Scientist: The target is an Imm-5-like domain-containing protein from Bacillota: MAKLRKMLGDVDSPECIAMMRLIETQSETTLARWALGYVESRILPVYKKRAGGDRRLDALVQACQQVVQLHQPGKTGKPWIKEAGQIARETSDPVAQAAARAIAAACGTLTTPTNALGFLFYAAAAVVYDRGLDLPASEMEELTRQLWQDAYASLSAQSITDEPCPAKIQWHC

The starting minibinder is: SPEPMTPREEALLRKLRRRSKKAAFFVQRLAVEGRADEEQLADIIRDAMEDEMTEEEVEELARGILRAA

Folding the sequences together gives this model.
């Protein structure tokens, strides 16, 4: 078996650039709500399929979503973010591990809005490899592009036009 | 106050960037925004580098990125 890249996507791709441009227009609250909802609906099922009944990540996503709903970011999110990372390290199945890493990064949007882009690299790996570990390279590239486009459509649907308090993200250092 | 990366840490960062531009981008932005810890950065580096960095090198790079941020 060829080694599996745990992150898929290209920072220079039109899809990633489009996500950056969209993400920077939105508030930290919108980004956190979106990212947690996205992993709950699209990524958590991929993890649970392979996790043997482990409900810890399901519970962590719900806990993080409550923090956003109650407007309590920061301190209450740090233990969830750390625990999600530990679960990912424990996970040996490569597809489930990519899903767990995506979820951990999505939880990271509670404190660090850059995670609204970064979790998608792992999310793409989870979704694509769930379709098949041995797909031709061209098919993996197309599925990766499709995941990034789905993420853009999903965030666009939840975006606020003319958001007065966009997240302060600088993609270039 | 932040302290610059050592020449060895700079070399490790260049190796990461050549292997995975996305991983280098992500770890550097996480560190600058101030909430990621060494374990989180090490996980991303380890995922990107696999067996092309030792665990010691992964941890050294993660510490250097955080220290310099």
């Amino acid at each position: 078996m060829a080694k599996l890249r745990k992150m898929l996507g290209d920072v220079d791709s039109p899809e990633c650039i489009a996500m950056m441009r969209l993400i920077e227009t939105q508030s930290e609250t919108t980004l956190a709500r979106w990212a947690l909802g996205y992993v709950e609906s699209r990524i958590l099922p991929v993890y649970k399929k392979r996790a043997g009944g482990d409900r810890r990540l399901d519970a962590l996503v719900q806990a993080c979503q409550q923090v956003v709903q109650l407007h309590q970011p920061g301190k209450t999110g740090k233990p969830w973010i750390k625990e999600a990372g530990q679960i990912a390290r424990e996970t040996s199945d490569p597809v489930a591990q990519a899903a767990a890493r995506a979820i951990a990064a999505a939880c990271g949007t509670l404190t660090t809005p850059t995670n609204a882009l970064g979790f998608l690299f792992y999310a793409a790996a989870a979704v694509v490899y769930d379709r098949g570990l041995d797909l031709p390279a061209s098919e993996m590239e197309e599925l990766t592009r499709q995941l990034w486009q789905d993420a853009y459509a999903s965030l666009s649907a939840q975006s606020i036009t003319d958001e007065p308090c966009p997240a302060k993200i600088q993609w270039h250092c | 106050s932040p302290e610059p990366m050592t020449p060895r840490e700079e070399a490790l960062l260049r190796k990461l960037r050549r292997r995975s531009k996305k991983a280098a981008f992500f770890v550097q932005r996480l560190a600058v925004e101030g909430r990621a810890d060494e374990e989180q950065l090490a996980d991303i580096i380890r995922d990107a580098m696999e067996d092309e960095m030792t665990e010691e090198e992964v941890e050294e790079l993660a510490r250097g990125i955080l220290r310099a941020a």

Colleague: The structures and binding outcomes here are all computed predictions, not lab measurements.

Scientist: The first mutant takes the binder's phenylalanine 26 to leucine and arginine 35 to glutamine. Phe26, in helix 2, rests on the target's Thr114, Asn115 and Gly118, and Arg35, in a loop, on its Thr111. What is the expected outcome?

Colleague: Binding is likely comparable, so the start remains the working design. Leu26 sits against target Gly118 and Phe121, and Gln35 still meets Thr111. The smaller hydrophobic side chain seems to trade one patch for another.

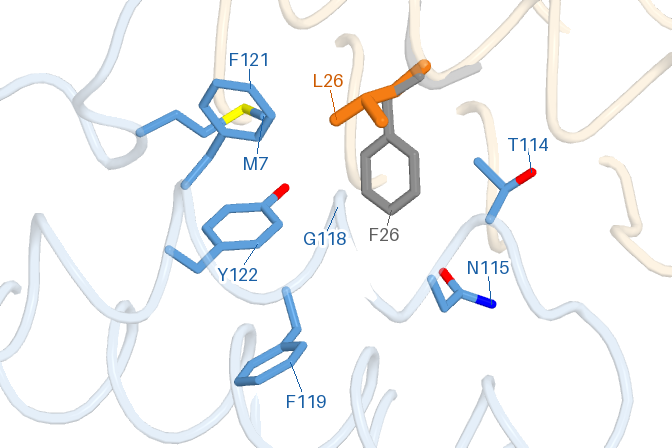
Phenylalanine 26 to leucine near Asn115, Gly118 and Phe121, with the old side chain gray, the new one orange and target residues blue. Throughout, dashed lines are the polar contacts of just the one model drawn; the description keeps to bonds found in a majority of the models.

Scientist: Take phenylalanine 25 to tyrosine, leucine 30 to lysine and glutamate 33 to serine, all in helix 2. On the target, Phe25 touches Val11, Met20 and Trp171, Leu30 touches Thr112, and Glu33 hydrogen-bonds to Thr114. Where does this mutant rank?

Colleague: Far below the working design in predicted binding. It has no reliable placement on the target, so there are no contacts to interpret and no single swap to blame.

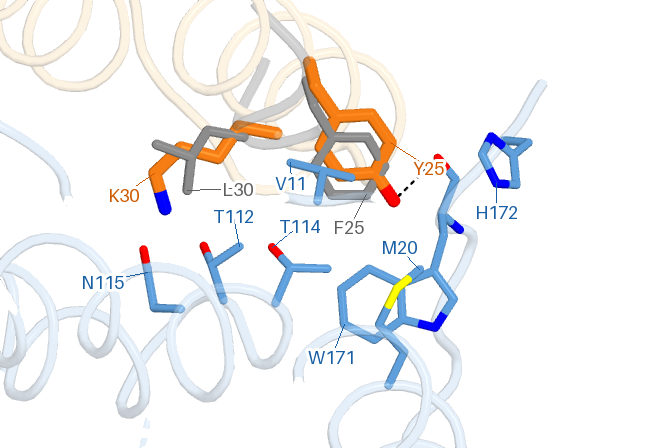
Phenylalanine 25 to tyrosine and leucine 30 to lysine, with target Val11, Met20, Thr112 and Trp171.

Scientist: What about arginine 29 to histidine with arginine 35 to lysine? Arg29, in helix 2, lies against target Trp171 and Cys173 and hydrogen-bonds to the Gln170 backbone, while Arg35 touches Thr111. Is affinity lost?

Colleague: No, it is predicted to gain affinity, and both swaps enter the working design. His29 keeps the Gln170 bond, adds one to the target's His172 backbone, and nestles against Thr114, Trp171 and His172. Lys35 only grazes the target. A compact polar ring may suit the target's tail, though the swaps aren't separated.

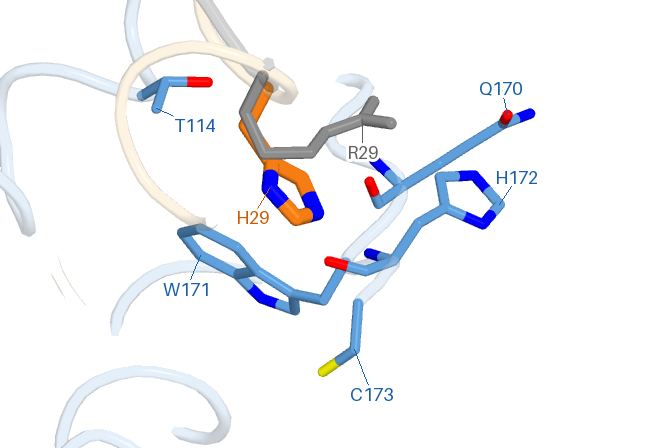
Arginine 29 to histidine, with target Thr114, Gln170, Trp171 and His172.

Scientist: Now phenylalanine 26 to tryptophan alone, where the old ring covers target Thr114, Asn115 and Gly118. Stronger or weaker?

Colleague: Stronger, by the prediction, and Trp26 is carried forward. It reaches target Met7, Ala105 and Tyr122, stays over Gly118 and hydrogen-bonds to Asn115. Glycine has no side chain, which probably leaves room for the broad indole, and the indole NH offers a hydrogen-bond donor that phenylalanine lacks.

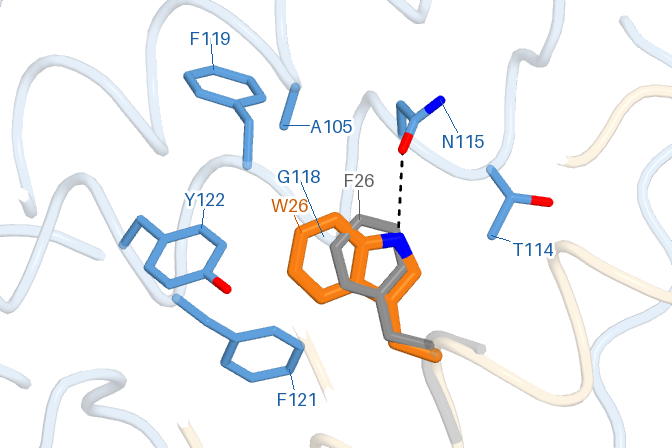
Phenylalanine 26 to tryptophan, with target Ala105, Asn115, Gly118 and Tyr122.

Scientist: Consider methionine 5 to leucine and lysine 22 to proline. The binder's Met5 is in a loop with no lasting target contact. Lys22, in helix 2, runs along target Met7, Leu8, Gly9 and Phe121, hydrogen-bonding to the Gly9 backbone. Suppose I claim this binds better. Do you agree?

Colleague: I disagree; it is predicted to bind worse, and we keep neither swap. Leu5 stays clear of the target. Pro22 retains only Met7 and Phe121, and Trp26 loses its bond to target Asn115. Those lost hydrogen bonds may contribute.

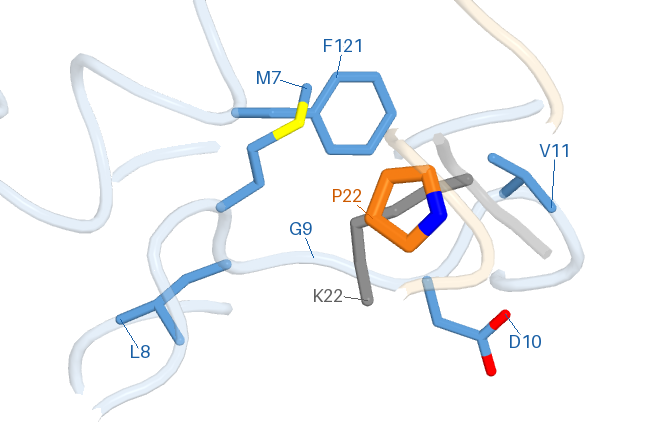
Lysine 22 to proline, with target Met7, Leu8, Gly9 and Phe121.

Scientist: Try glutamate 33 to isoleucine and aspartate 47 to glycine. Glu33 now rests on target Thr112 and Thr114. Asp47, in helix 3, forms salt bridges with target Lys6 and Arg101 and a hydrogen bond with Tyr122. How does it stack up?

Colleague: Far behind the working design in modelled binding. Both new residues hardly reach the target, and Trp26 slips off target Met7 and Ala105. Glycine cannot pair with those positive charges, and isoleucine offers the threonines nothing polar, so either swap could be costly.

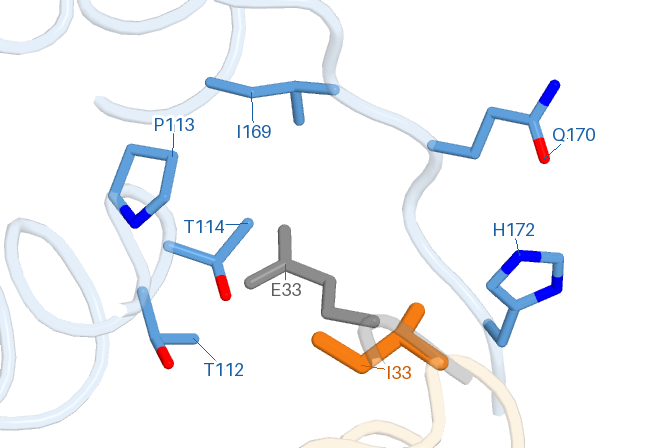
Glutamate 33 to isoleucine, with target Thr112, Thr114 and Gln170.

Scientist: And lysine 22 to proline by itself, replacing the residue that spans target Met7 to Gly9 and touches Phe121? What should we expect?

Colleague: Binding is likely impaired, so Lys22 stays. Pro22 again loses target Leu8 and Gly9, while Phe25 leaves target Trp171 and Trp26 loses Met7 and Asn115 hydrogen bonding. Proline alone is enough to hurt in this background, perhaps by shifting how helix 2 sits.

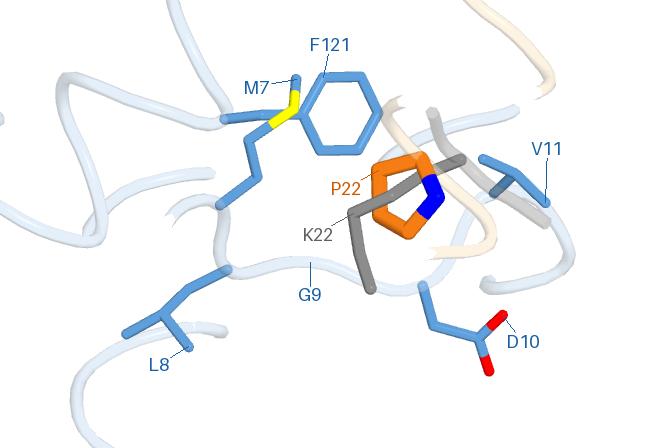
Lysine 22 to proline, beside target Met7, Gly9 and Phe121.

Scientist: How would you rank glutamate 33 to valine with isoleucine 44 to tyrosine? Glu33 meets target Thr112 and Thr114, and Ile44, in helix 3, meets target Met7.

Colleague: The prediction puts it far below the working design. Val33 only brushes the target, and Tyr44 lies against target Tyr122 instead of Met7. The binder's aromatics lose the same contacts as in the Ile33 mutant: Phe25 with Trp171, Trp26 with Met7 and Ala105. That casts suspicion on a branched hydrophobic residue at 33, without clearing Tyr44.

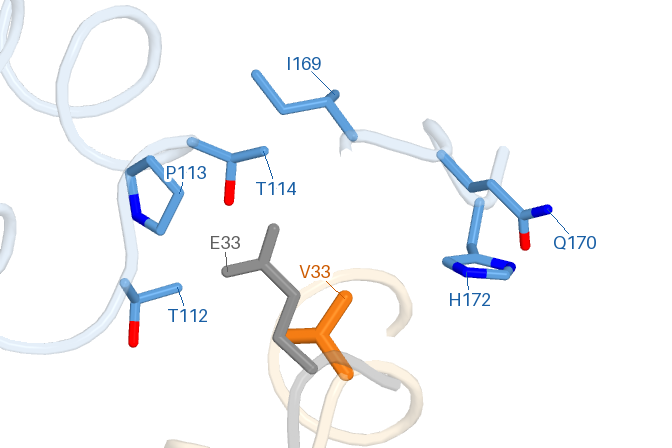
Glutamate 33 to valine, with target Thr112, Thr114 and His172.

Scientist: Take glutamate 33 to asparagine and aspartate 51 to glutamate. Glu33 sits by those target threonines, and Asp51, in a loop, pairs with target Lys3. Does affinity drop?

Colleague: No, predicted affinity is preserved, and the working design stands. Asn33 touches target Thr114, Ile169 and Gln170, hydrogen-bonding to the Gln170 backbone, while Glu51 keeps the Lys3 salt bridge. Position 33 apparently can do without a charge when it finds a polar partner.

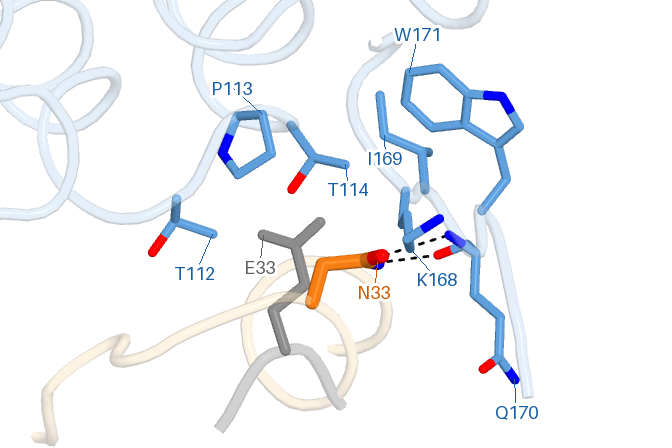
Glutamate 33 to asparagine, with target Thr114, Ile169 and Gln170.

Scientist: Now phenylalanine 25 to tyrosine, glutamate 33 to aspartate and glutamate 50 to aspartate. Phe25 lies among target Val11, Met20 and Trp171 through Cys173. Glu33 touches Thr112 and Thr114, and Glu50, in a loop, skims the target's Lys3 to Arg5. Weaker or stronger?

Colleague: Much weaker, as modelled, so none is kept. Tyr25 has the same neighbours, Asp33 keeps only Thr112, and Asp50 gains a salt bridge with target Lys6. The contacts don't readily explain so large a drop. A hydroxyl may be unwelcome in that hydrophobic patch, or aspartate may be too short at 33.

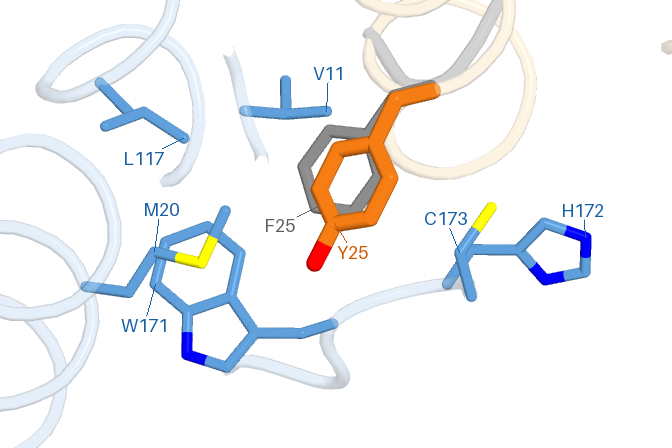
Phenylalanine 25 to tyrosine, with target Val11, Met20 and Trp171.

Scientist: Consider lysine 22 to alanine, tryptophan 26 to tyrosine and isoleucine 44 to valine. All the old residues touch target Met7; Lys22 also bonds to Gly9, and Trp26 covers Gly118 and bonds to Asn115. Would you agree if I called this a better binder?

Colleague: No, it is predicted to be about equal, and the working design is unchanged. Ala22 keeps target Met7 and Phe121, and Val44 just brushes Tyr122. Tyr26 preserves Met7, Gly118 and the Asn115 bond, suggesting that another hydrogen-bonding aromatic can serve. The Gly9 bond looks dispensable here.

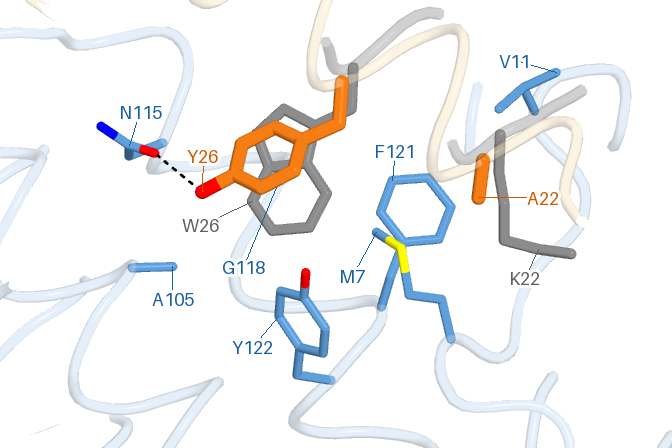
Tryptophan 26 to tyrosine and lysine 22 to alanine, with target Met7, Asn115, Gly118 and Phe121.

Scientist: How does lysine 22 to proline compare when joined by valine 32 to leucine and aspartate 51 to valine? Lys22 runs along target Met7 to Gly9, Val32 in helix 2 has no persistent contact, and Asp51 pairs with target Lys3.

Colleague: It comes out ahead in predicted binding and becomes the working design, with all three swaps. Pro22 touches target Met7 and Phe121, Leu32 grazes His172, and Val51 gives up the salt bridge. Elsewhere, Ala23 meets target Met7, Phe25 gains Leu117, and Lys35 pairs with target Glu28. Since proline alone was unfavorable, the gain seems to depend on one or both companions, though their own contacts don't show how.

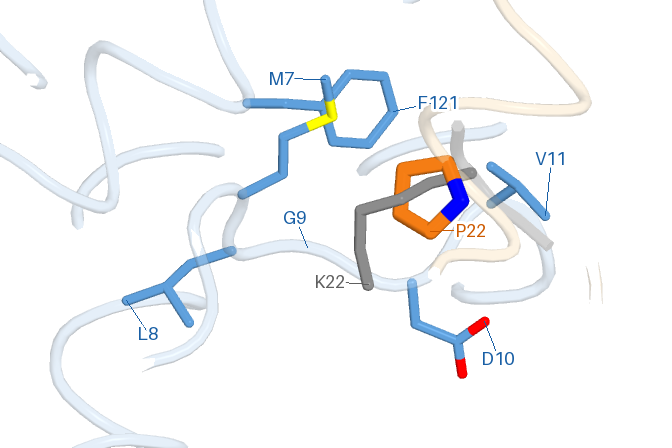
Lysine 22 to proline, with target Met7, Gly9 and Phe121.

Scientist: What is expected from lysine 35 to histidine, at the loop residue that now pairs with target Glu28?

Colleague: Binding is likely much impaired, so Lys35 stays. His35 rests on target Thr111 without the salt bridge, and Phe25 loses target Leu117. Shorter and mostly neutral, histidine probably cannot replace that ion pair. Glutamine was tolerated here earlier, but in a design without the bridge.

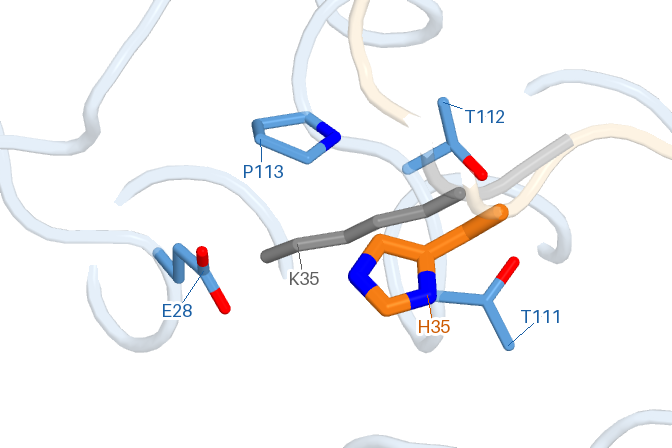
Lysine 35 to histidine, with target Glu28 and Thr111.

Scientist: Where does arginine 19 to lysine rank? Arg19, in helix 1, currently holds no regular contact with the target.

Colleague: Level with the working design in the prediction, and it isn't adopted. Lys19 barely reaches target Arg5. Keeping the same charge at the edge of the interface presumably changes little.

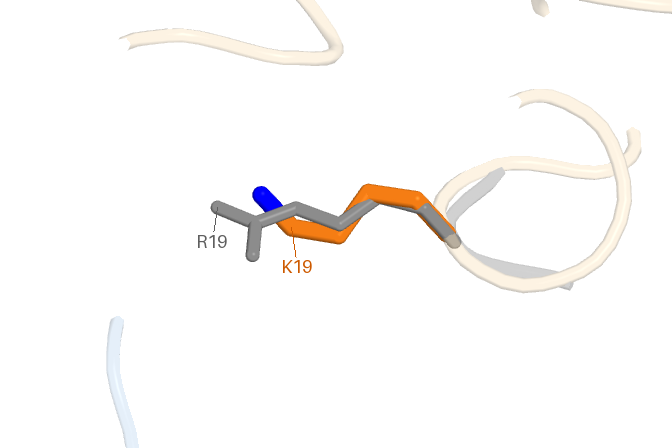
Arginine 19 to lysine, with no target residue near enough to be drawn.

Scientist: Take lysine 21 to arginine, leucine 32 to methionine and glutamate 33 to tyrosine, all in helix 2. Lys21 touches target Val11 and pairs with Asp12, and Leu32 grazes His172. Glu33 lies along target Thr112 to Thr114, hydrogen-bonding to Thr114's side chain and backbone. Is affinity lost?

Colleague: Yes, predicted affinity falls sharply, and none is kept. Arg21 adds a salt bridge with target Asp10, and Met32 settles against His172. But Tyr33 touches Thr114 and Ile169 without the hydrogen bonds, and Lys35 loses target Glu28. The bulky ring is a plausible cause, though it isn't isolated.

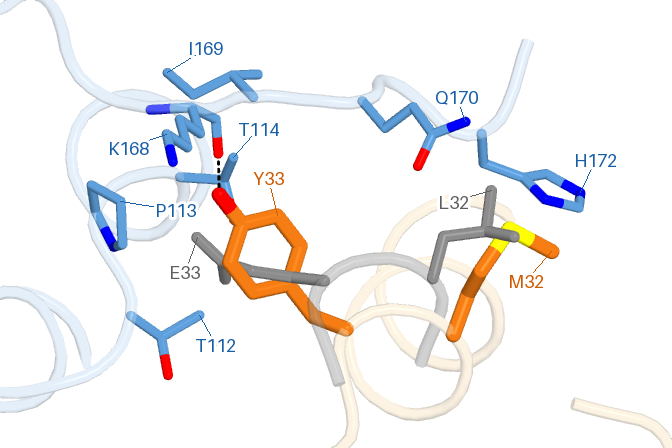
Glutamate 33 to tyrosine and leucine 32 to methionine, with target Thr114, Ile169 and His172.

Scientist: Which design is best overall?

Colleague: The one carrying Pro22, Trp26, His29, Leu32, Lys35 and Val51. It has a confidently modelled interface and is predicted to bind far better than the start: SPEPMTPREEALLRKLRRRSKPAAFWVQHLALEGKADEEQLADIIRDAMEVEMTEEEVEELARGILRAA

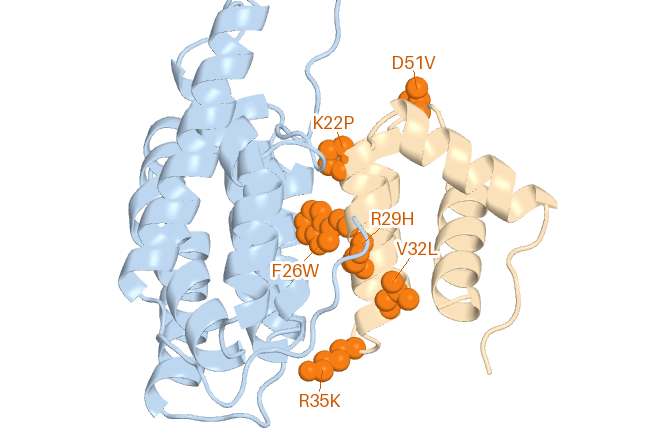
The whole final complex, with the target pale blue, the binder pale orange and side chains that differ from the start as orange spheres.

Scientist: So what does this target want from a binder?

Colleague: The predictions favor an aromatic face on helix 2. Phe25 fits the target's Val11, Met20, Leu117 and Trp171. Position 26 suits a large hydrogen-bonding ring, notably tryptophan, over target Gly118 and beside Asn115. His29 meets the target's tail, and position 33 favors a polar residue that finds a partner, as glutamate does with Thr114 or asparagine with Gln170.

Complementary charges surround that face: binder Lys21 with target Asp12, Lys35 with Glu28, Asp37 with Lys78, Asp43 with Arg89, and Asp47 with Lys6 and Arg101.

The predictions argue against histidine at 35, and against proline at 22 without its companion swaps. Tyrosine at 25, glycine at 47, and hydrophobic, bulky or shorter replacements at 33 other than asparagine also look risky, though each appeared only alongside other swaps.